The target is the toxin component of a HicA-family toxin-antitoxin system from Anaerococcus.

Target sequence: MTNDTIYGTIIAGGEKYLTKKDKLIKKMKTNPNNISPDEIEKVLEWEGFERRKSNAGSHKVFKRKSDGKVFNLVLARNPVKKYQVEDLLKILDGED

Starting antibody Fv (each chain numbered sequentially; H: marks heavy-chain, L: light-chain, and no prefix target residues): VH: QVQLQQSGAELVRPGTSVKMSCKAAGYHFEQYPRGWIKQRPGHGLEWIGDIYLGEGKINYNEKFKVKATLTADTSSVTAYMQLSSLTSEDSAIYYCTREDPSLRRYWGQGTLVTVSA VL: DIVMTQSPSSLAMSVGQKVTLSCKSSQSLSDDDDDDAYVAWYQQKPGQSPKMLVYFLSNRASGVPDRFIGSGSGTDFTLTISSVQAEDLADYFCQQYYDSPLTFGAGTKLELK

Predicted starting complex, target first:
């Protein structure tokens, strides 16, 4: 069923259908200077991160219970600075 | 590994000011806070404050708001702390720190300040 | 300010023994979810700067051996060293970063018998 199955990220032969998450991650990789804070937060939520309360600083702290990974969205300007986009991508790829 | 390089030890007189630096290389620190922590024997570790290099936002521990002034130079990726009206109570090791995207904290080697009459 | 109270102030142990260091906060450092907290643990050897061992309650920092285990909930937190090594002789500090100002415990000195 790999060639004709459409399940978000399923790859079939030479044709590919992407979920909203996959499209946004692709945008983050190809156009990292044009990513909004809302887009970062959507990817975080779709990846299983949950927002945690904090009284300290200009932080939005997110944690994923499945593996304990943490992401801190600092000074969430619009658009988000490129390196924060790149840092999130590294975390999603399993880097420290 | 990116390292924080702090300026050298200072021997200074009471009533004067001292300015120390904390530089990072090979990493973009504009969005992540650069923090400052004081350590004295018998007084433990005390957070002074932090600064976000790019925006210049500064958070002070109220205890240090008059004593310490935090500034930064984004072009050289350098944070500065000036201590004013020095007394013997200001003799300490001052650490510069940074956070990473996962809230891990990394420390510089420290700057020893000795205030001597 | 959130007060962080560490105990004991010093502890002498033999290589291979299990060590449990205590840190108590004056208020809760977590959401209503009890599997994390805004607590970090640092190790400081003489003449060196502090080194982060554990962050966000139980996450080990990069390169930190598996024998260092952070745990706790609410206001009660521990750092466990499952089998103490000679190189673990140091001062240990807990830190909260739930609320400003950031505050540290007074430390526990770990000595070898």
């Amino acid at each position: 069923m790999t060639n004709d199955t459409i399940y978000g990220t399923i790859i079939a032969g030479g044709e590919k259908y992407l979920t909203k998450k996959d499209k946004l991650i692709k945008k983050m990789k190809t156009n990292p200077n044009n990513i909004s804070p809302d887009e970062i937060e959507k990817v975080l939520e779709w990846e299983g991160f949950e927002r945690r309360k904090s009284n300290a600083g200009s932080h939005k702290v997110f944690k994923r219970k499945s593996d304990g990974k943490v992401f801190n969205l600092v000074l969430a300007r619009n658009p988000v600075k490129k390196y924060q986009v790149e840092d999130l991508l590294k975390i999603l790829d399993g880097e420290d | 590994q990116v390292q924080l390089q702090q300026s050298g030890a200072e021997l200074v007189r009471p009533g004067t000011s001292v300015k120390m630096s904390c530089k990072a290389a090979g990493y973009h620190f504009e969005q992540y806070p650069r923090g400052w922590i004081k350590q004295r024997p018998g007084h433990g570790l005390e957070w002074i404050g932090d600064i976000y290099l790019g925006e210049g936002k500064i958070n002070y521990n109220e205890k240090f708001k008059v004593k310490a002034t935090l500034t930064a130079d984004t072009s050289s990726v350098t944070a500065y702390m000036q201590l004013s009206s020095l007394t013997s109570e200001d003799s300490a090791i001052y650490y510069c720190t940074r956070e990473d995207p996962s809230l891990r904290r990394y420390w510089g080697q420290g700057t020893l300040v000795t205030v001597s009459a | 300010d959130i007060v962080m109270t560490q105990s004991p102030s010093s502890l002498a142990m033999s290589v291979g023994q299990k060590v449990t260091l205590s840190c108590k906060s004056s208020q809760s450092l977590s959401d209503d979810d009890d599997d994390d907290a805004y607590v970090a643990w640092y190790q400081q050897k003489p003449g060196q700067s502090p080194k982060m061992l554990v962050y966000f309650l139980s996450n080990r920092a990069s390169g930190v051996p598996d024998r260092f285990i952070g745990s706790g909930s609410g206001t009660d937190f521990t750092l466990t060293i499952s089998s103490v090594q000679a190189e673990d002789l140091a001062d240990y500090f807990c830190q909260q970063y739930y609320d400003s100002p950031l505050t540290f415990g007074a430390g526990t000195k770990l000595e070898l018998k």

All structures and effects below are model predictions, untested by experiment.

The first step is H:S102F + L:Y38L. H:Ser102 in CDR-H3 hydrogen-bonds to the Val70 backbone, while L:Tyr38 in CDR-L1 bonds to the Lys53 backbone and touches Ser54 and Val61. Our calculations indicate a roughly neutral effect on complex formation, so the starting design stays. Both bonds disappear, but the phenylalanine reaches Lys69, Ile91 and Asp96, and the leucine retains Ser54 and Val61. New packing may offset the lost bonds.

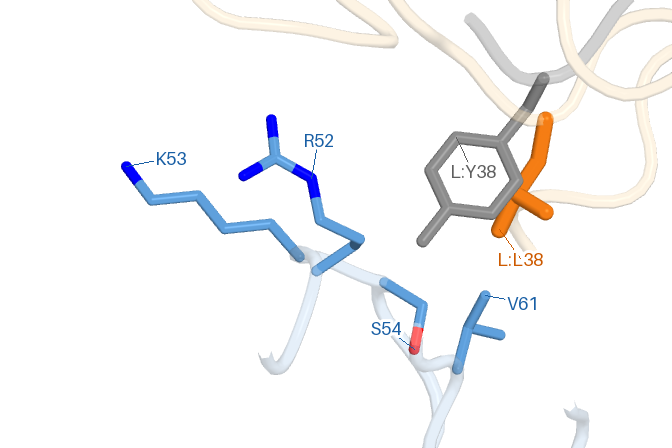
L:Y38L beside Arg52, Lys53, Ser54 and Val61, with the old side chain gray, the new one orange and target residues blue. In every panel, a dashed line is a polar contact in that particular model; the text goes by what most predictions agree on, which may be fewer bonds.

In H:P101F + H:S102Y, the serine is replaced together with H:Pro101, which rests against Phe71 and Asp87 and pairs backbones with Asn72. The predicted binding outlook is strongly negative, and both mutations are dropped. The pairing survives and both rings reach Ile91, but the Phe71 contact and Val70 bond vanish. Two adjacent aromatics may be too bulky here.

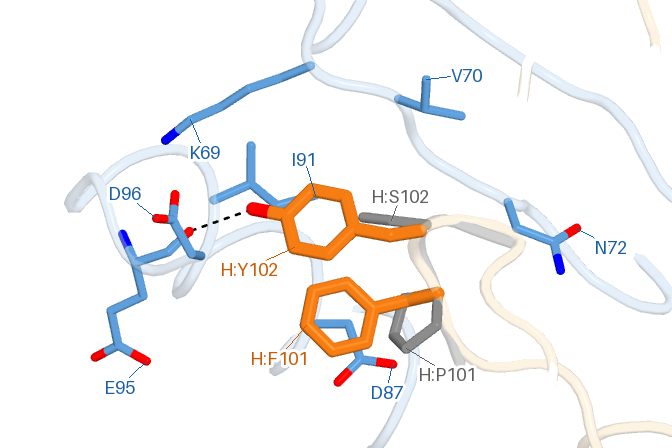
H:P101F + H:S102Y with Val70, Asn72, Asp87 and Ile91.

Next comes H:Y52L + L:F56Y. H:Tyr52 in CDR-H2 hydrogen-bonds to His59 and touches Val74 and Leu75; L:Phe56 in CDR-L2 covers Val61, Lys63 and Val70. Predicted association is disfavored relative to the best design so far, which stands. The leucine keeps only Val74 and the new tyrosine loses Val61, so either could be responsible.

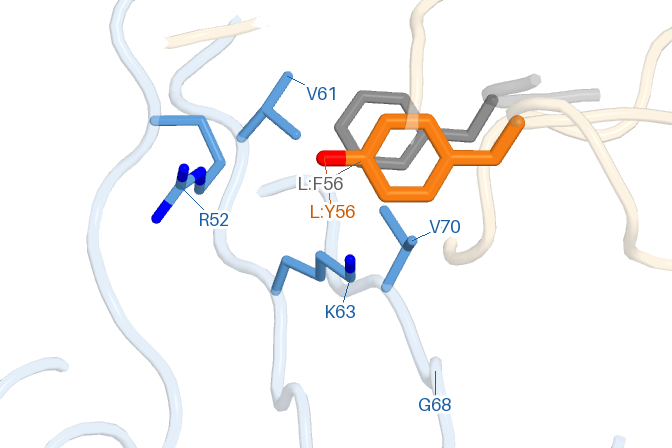
L:F56Y near Val61, Lys63 and Val70.

L:D36Y + L:F56L changes the same phenylalanine and L:Asp36, which forms salt bridges with Arg52 and Lys63. Our model suggests that recognition is essentially unaffected, and the pair is not adopted. The tyrosine lies against Arg52 and bonds to the Lys53 backbone, perhaps compensating for the salt bridges, while the leucine preserves a hydrophobic contact with Val70.

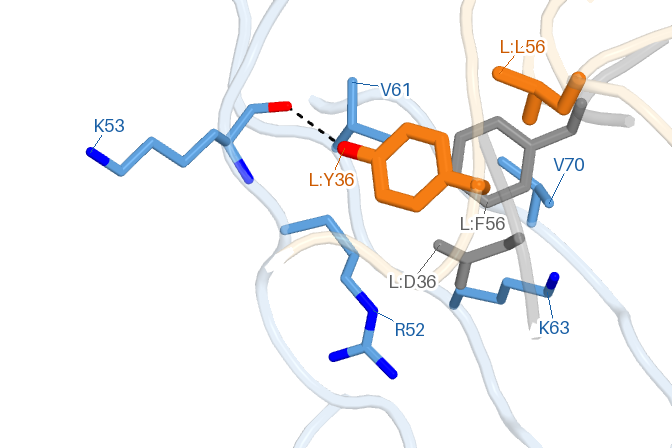
L:D36Y + L:F56L with Arg52, Lys53, Lys63 and Val70.

H:Q31Y + H:P101V replaces the proline beside Phe71 and Asp87, and H:Gln31 in CDR-H1, which touches Tyr83 and bonds to it through the backbone. The variant shows little change in computed affinity and is set aside. The tyrosine meets Lys81 and Tyr83 without that bond. Valine reproduces the proline's contacts, suggesting that a compact residue suffices.

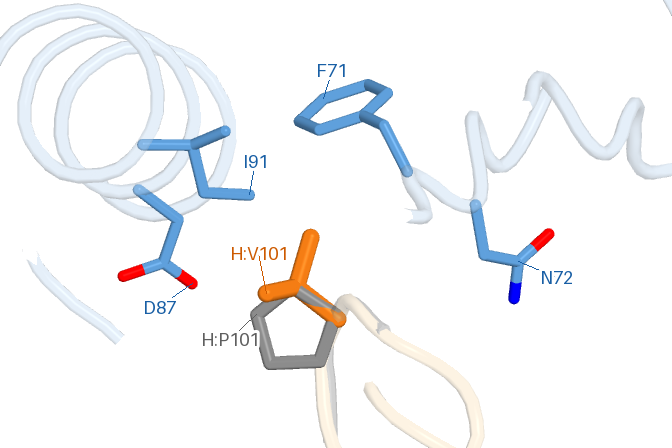
H:P101V beside Phe71, Asn72, Asp87 and Ile91.

In H:K57F + H:L103M, H:Lys57 only grazes Ser58 and Leu75, whereas H:Leu103 sits against Val61 and Asn72. The interface is predicted to bind better, making this the best design so far. The phenylalanine settles on Val74 and Ala76, and the methionine adds Val70 to the leucine's contacts. Both plausibly cover more hydrophobic surface, though their contributions cannot be separated.

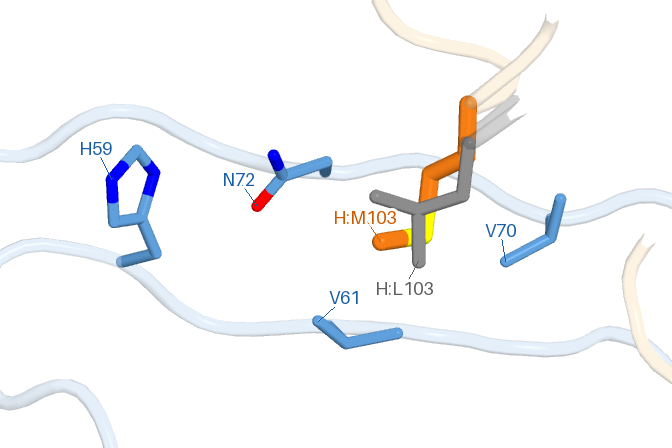
H:L103M among His59, Val61, Val70 and Asn72.

H:G56N + L:Y55F alters H:Gly56, which has no stable target contact, and the framework residue L:Tyr55, which touches Val70. Our calculations indicate that complex formation is strongly disfavored, and neither is kept. The asparagine finds no partner and the phenylalanine still touches Val70, but neighboring H:Glu55 loses Val74 and Tyr83. Glycine may permit a loop shape that positions this glutamate.

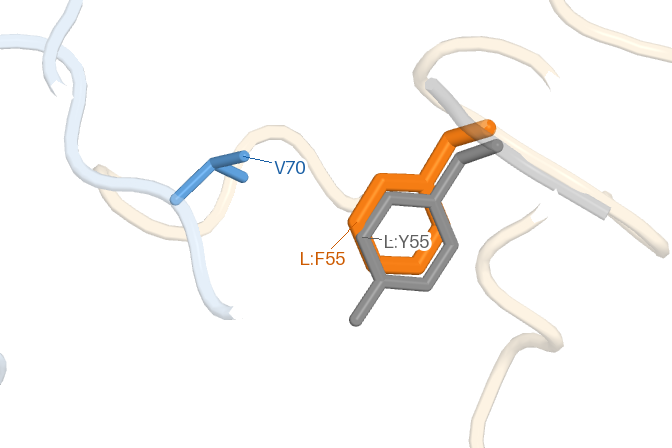
L:Y55F next to Val70.

H:Y52R + H:G56F replaces that glycine and the tyrosine contacting His59 and Val74. The computed outlook for binding is strongly negative, so the pair is discarded. No reliable binding arrangement emerges, leaving no contacts to interpret. Loss of either the aromatic ring or the glycine's flexibility could contribute.

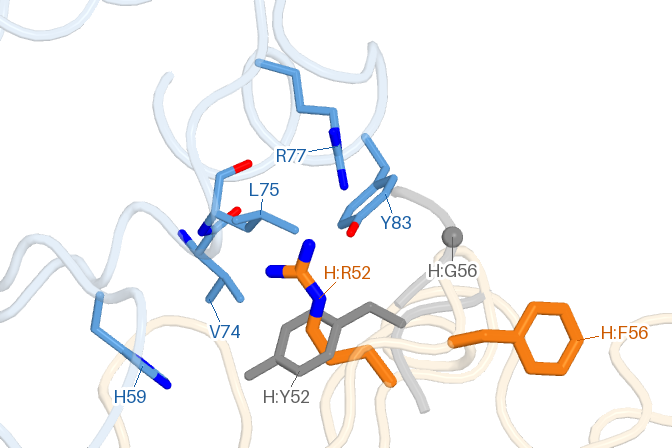
H:Y52R + H:G56F with His59, Val74, Leu75, Arg77 and Tyr83.

The next step is H:E30N + L:Y38V. H:Glu30 lies near the like-charged Glu86, and L:Tyr38 touches Val61 and bonds to the Lys53 backbone. Modelled association is on par with the best design so far, which is retained. The asparagine has no steady partner and the valine merely brushes Arg52. Relieved repulsion may balance lost contacts, or both positions may matter little.

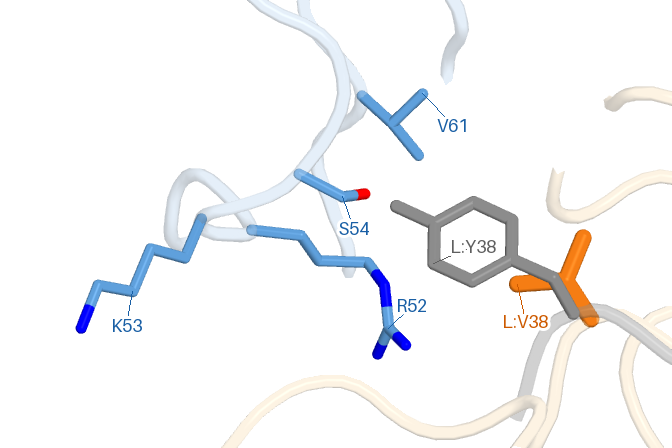
L:Y38V near Arg52, Lys53, Ser54 and Val61.

L:F56S alone replaces the ring lying on Lys63 and Val70. Our model suggests that it severely hinders recognition, and the phenylalanine stays. The complex cannot be placed with confidence. Since leucine was tolerated here alongside L:D36Y, the position probably needs hydrophobic bulk, which a small polar serine lacks.

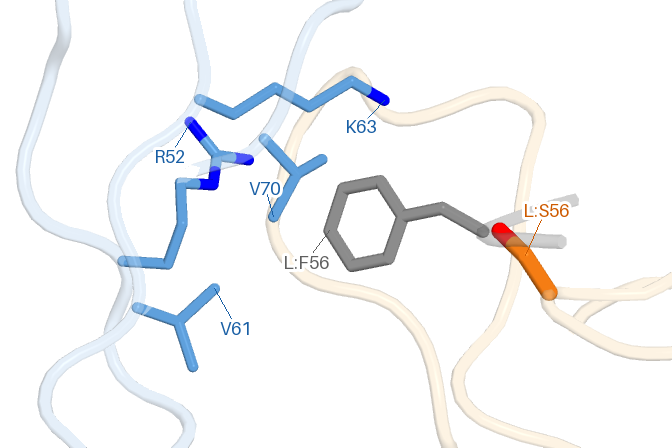
L:F56S with Arg52, Val61, Lys63 and Val70.

H:E55M changes a CDR-H2 glutamate that touches Val74, Ala76, Arg77 and Lys81 and hydrogen-bonds to Tyr83. The variant shows a large loss in predicted affinity and is rejected. Methionine contacts only Leu75 and Arg77, and H:Phe57 loses Val74. A carboxylate likely suits this spot because it can accept the tyrosine's hydrogen bond between basic residues.

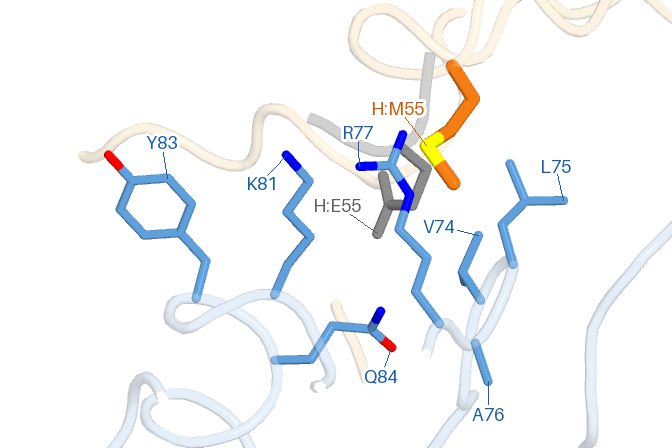
H:E55M among Val74, Leu75, Ala76, Arg77, Lys81 and Tyr83.

In H:Y32E + H:F57Y, H:Tyr32 starts against Tyr83 and hydrogen-bonded to Asp87, with H:Phe57 on Val74 and Ala76. The interface is expected to bind worse, so neither mutation advances. The glutamate makes no lasting contact, possibly repelled by Asp87, and the new tyrosine shifts to Leu75. Either loss of packing could explain the decline.

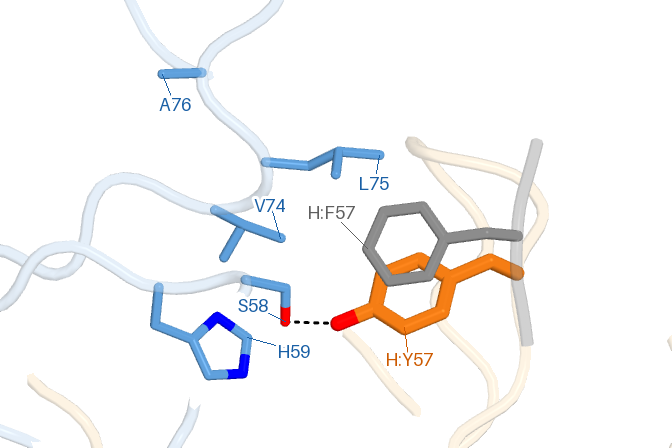
H:F57Y near Val74, Leu75 and Ala76.

H:Y52D + L:D34V replaces the tyrosine at His59 and Val74 and a CDR-L1 aspartate with no regular partner. Our calculations indicate that this disfavors complex formation, and it is dropped. The valine reaches Arg52, but the new aspartate is disengaged and H:Glu55 loses Val74 and Ala76. The ring may help seat CDR-H2, although it is never mutated alone.

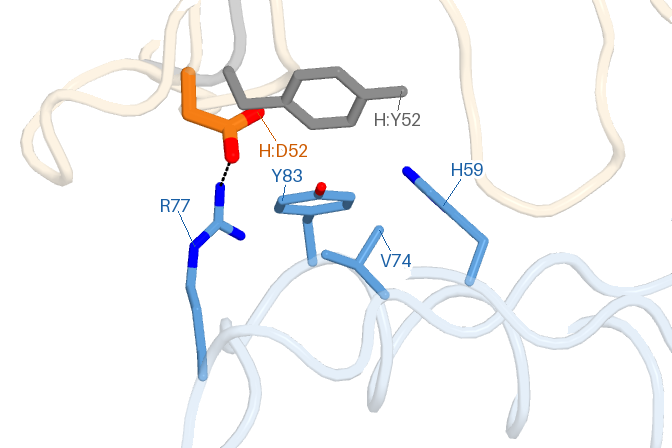
H:Y52D with His59, Val74, Arg77 and Tyr83.

H:Q31E changes a glutamine that now only skims Lys81 and Tyr83. The predicted binding outlook is positive, and this becomes the best design so far. The glutamate forms a salt bridge with Lys81. Because the two side chains are nearly the same shape, the added charge is the likely cause.

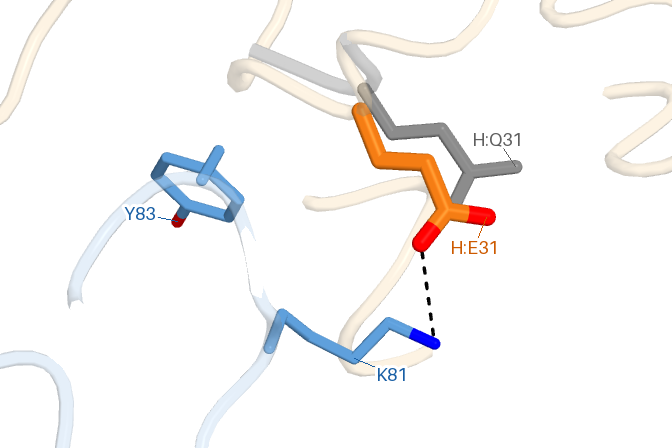
H:Q31E beside Lys81 and Tyr83.

H:P101S + H:M103L replaces the proline, now touching Phe71, Tyr83, Gln84 and Asp87, and restores leucine where methionine contacts Val61, Val70 and Asn72. Computed association is favored over the best design so far, and both are carried forward. Serine keeps Phe71 and the Asn72 pairing, and bonds to Asp87 through side chain and backbone, while leucine gives up Val70. Proline can donate neither bond, which offers a plausible explanation, though the serine is not tested separately.

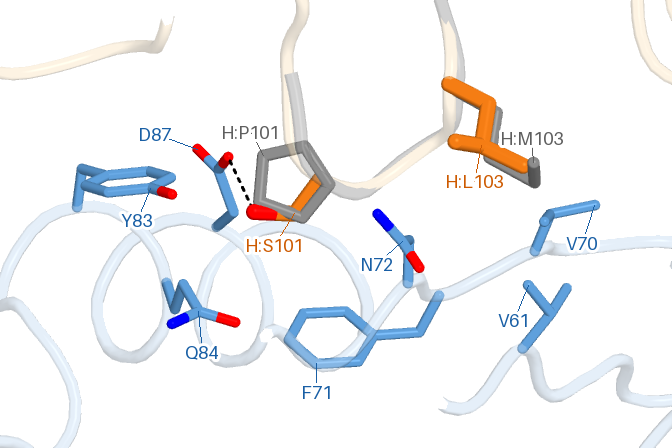
H:P101S + H:M103L with Val61, Val70, Phe71, Asn72 and Asp87.

H:E31I + L:D36K replaces two acids, one paired with Lys81 and the other with Arg52 and Lys63. Our model suggests that recognition is greatly hindered, and both acids stay. No dependable pose is found. Isoleucine cannot form a salt bridge, and lysine would face positive charges, a repulsion that the earlier tyrosine at L:36 avoided.

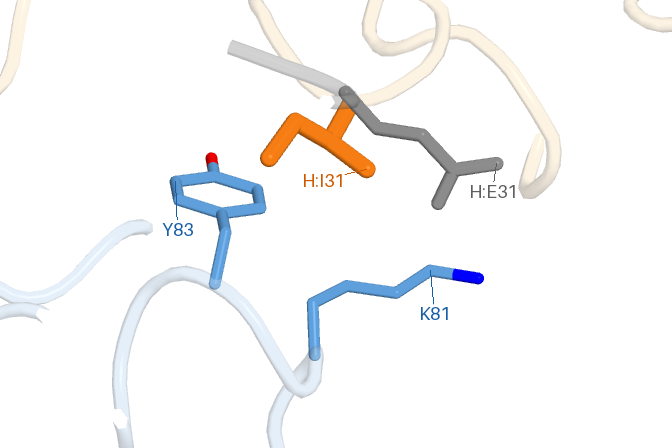
H:E31I with Lys81 and Tyr83.

H:G54H + H:E55D changes a glycine at the fringe of Arg77 and Lys81, and the glutamate bonded to Tyr83. The variant loses predicted affinity and is not kept. Histidine meets Lys81, whose salt bridge with H:Glu31 disappears; aspartate scarcely reaches the target, and H:Phe57 leaves Val74 and Ala76. The shorter acid may lack reach, or the histidine may intrude.

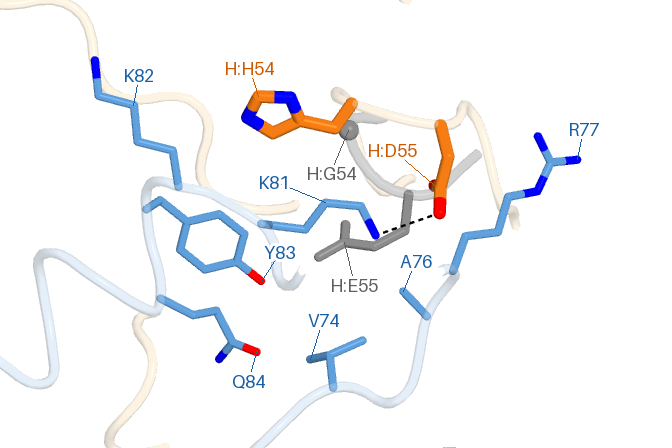
H:G54H + H:E55D with Val74, Ala76, Arg77, Lys81 and Tyr83.

The overall best design carries H:Q31E + H:K57F + H:P101S, with H:Leu103 restored. It is predicted to bind far better than the start, through a confidently modelled interface.

Final sequence: VH: QVQLQQSGAELVRPGTSVKMSCKAAGYHFEEYPRGWIKQRPGHGLEWIGDIYLGEGFINYNEKFKVKATLTADTSSVTAYMQLSSLTSEDSAIYYCTREDSSLRRYWGQGTLVTVSA VL: DIVMTQSPSSLAMSVGQKVTLSCKSSQSLSDDDDDDAYVAWYQQKPGQSPKMLVYFLSNRASGVPDRFIGSGSGTDFTLTISSVQAEDLADYFCQQYYDSPLTFGAGTKLELK

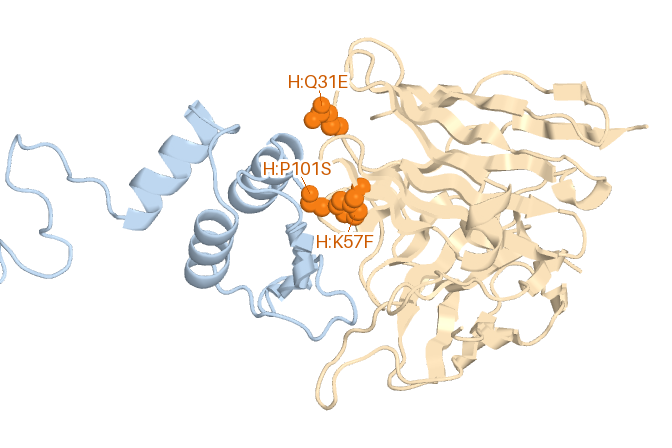
The final complex, with the target pale blue, the binder pale orange and side chains that differ from the start as orange spheres.

Against this target, the predictions favor hydrophobic cover on its exposed strands and acids facing its basic residues. The clearest preferences, from single mutations, are glutamate at H:31 for Lys81, glutamate at H:55 for Tyr83 and its basic neighbors, and a sizeable hydrophobic residue at L:56 over Val70. Paired mutations also support H:Tyr52 and H:Phe57 at Val74, H:Tyr32 at Tyr83 and Asp87, and leucine or methionine at H:103 against Val61. Position H:101 appears best filled by a compact hydrogen-bond donor that engages Asp87 while pairing backbones with Asn72. CDR-L1 aspartates complement Arg52 and Lys63, although L:36 and L:38 accept some substitution.

The predictions discourage a small polar residue at L:56 and methionine at H:55. With less certainty, they also weigh against adjacent aromatics at H:101 and H:102, positive charge at L:36, and replacing the CDR-H2 glycines.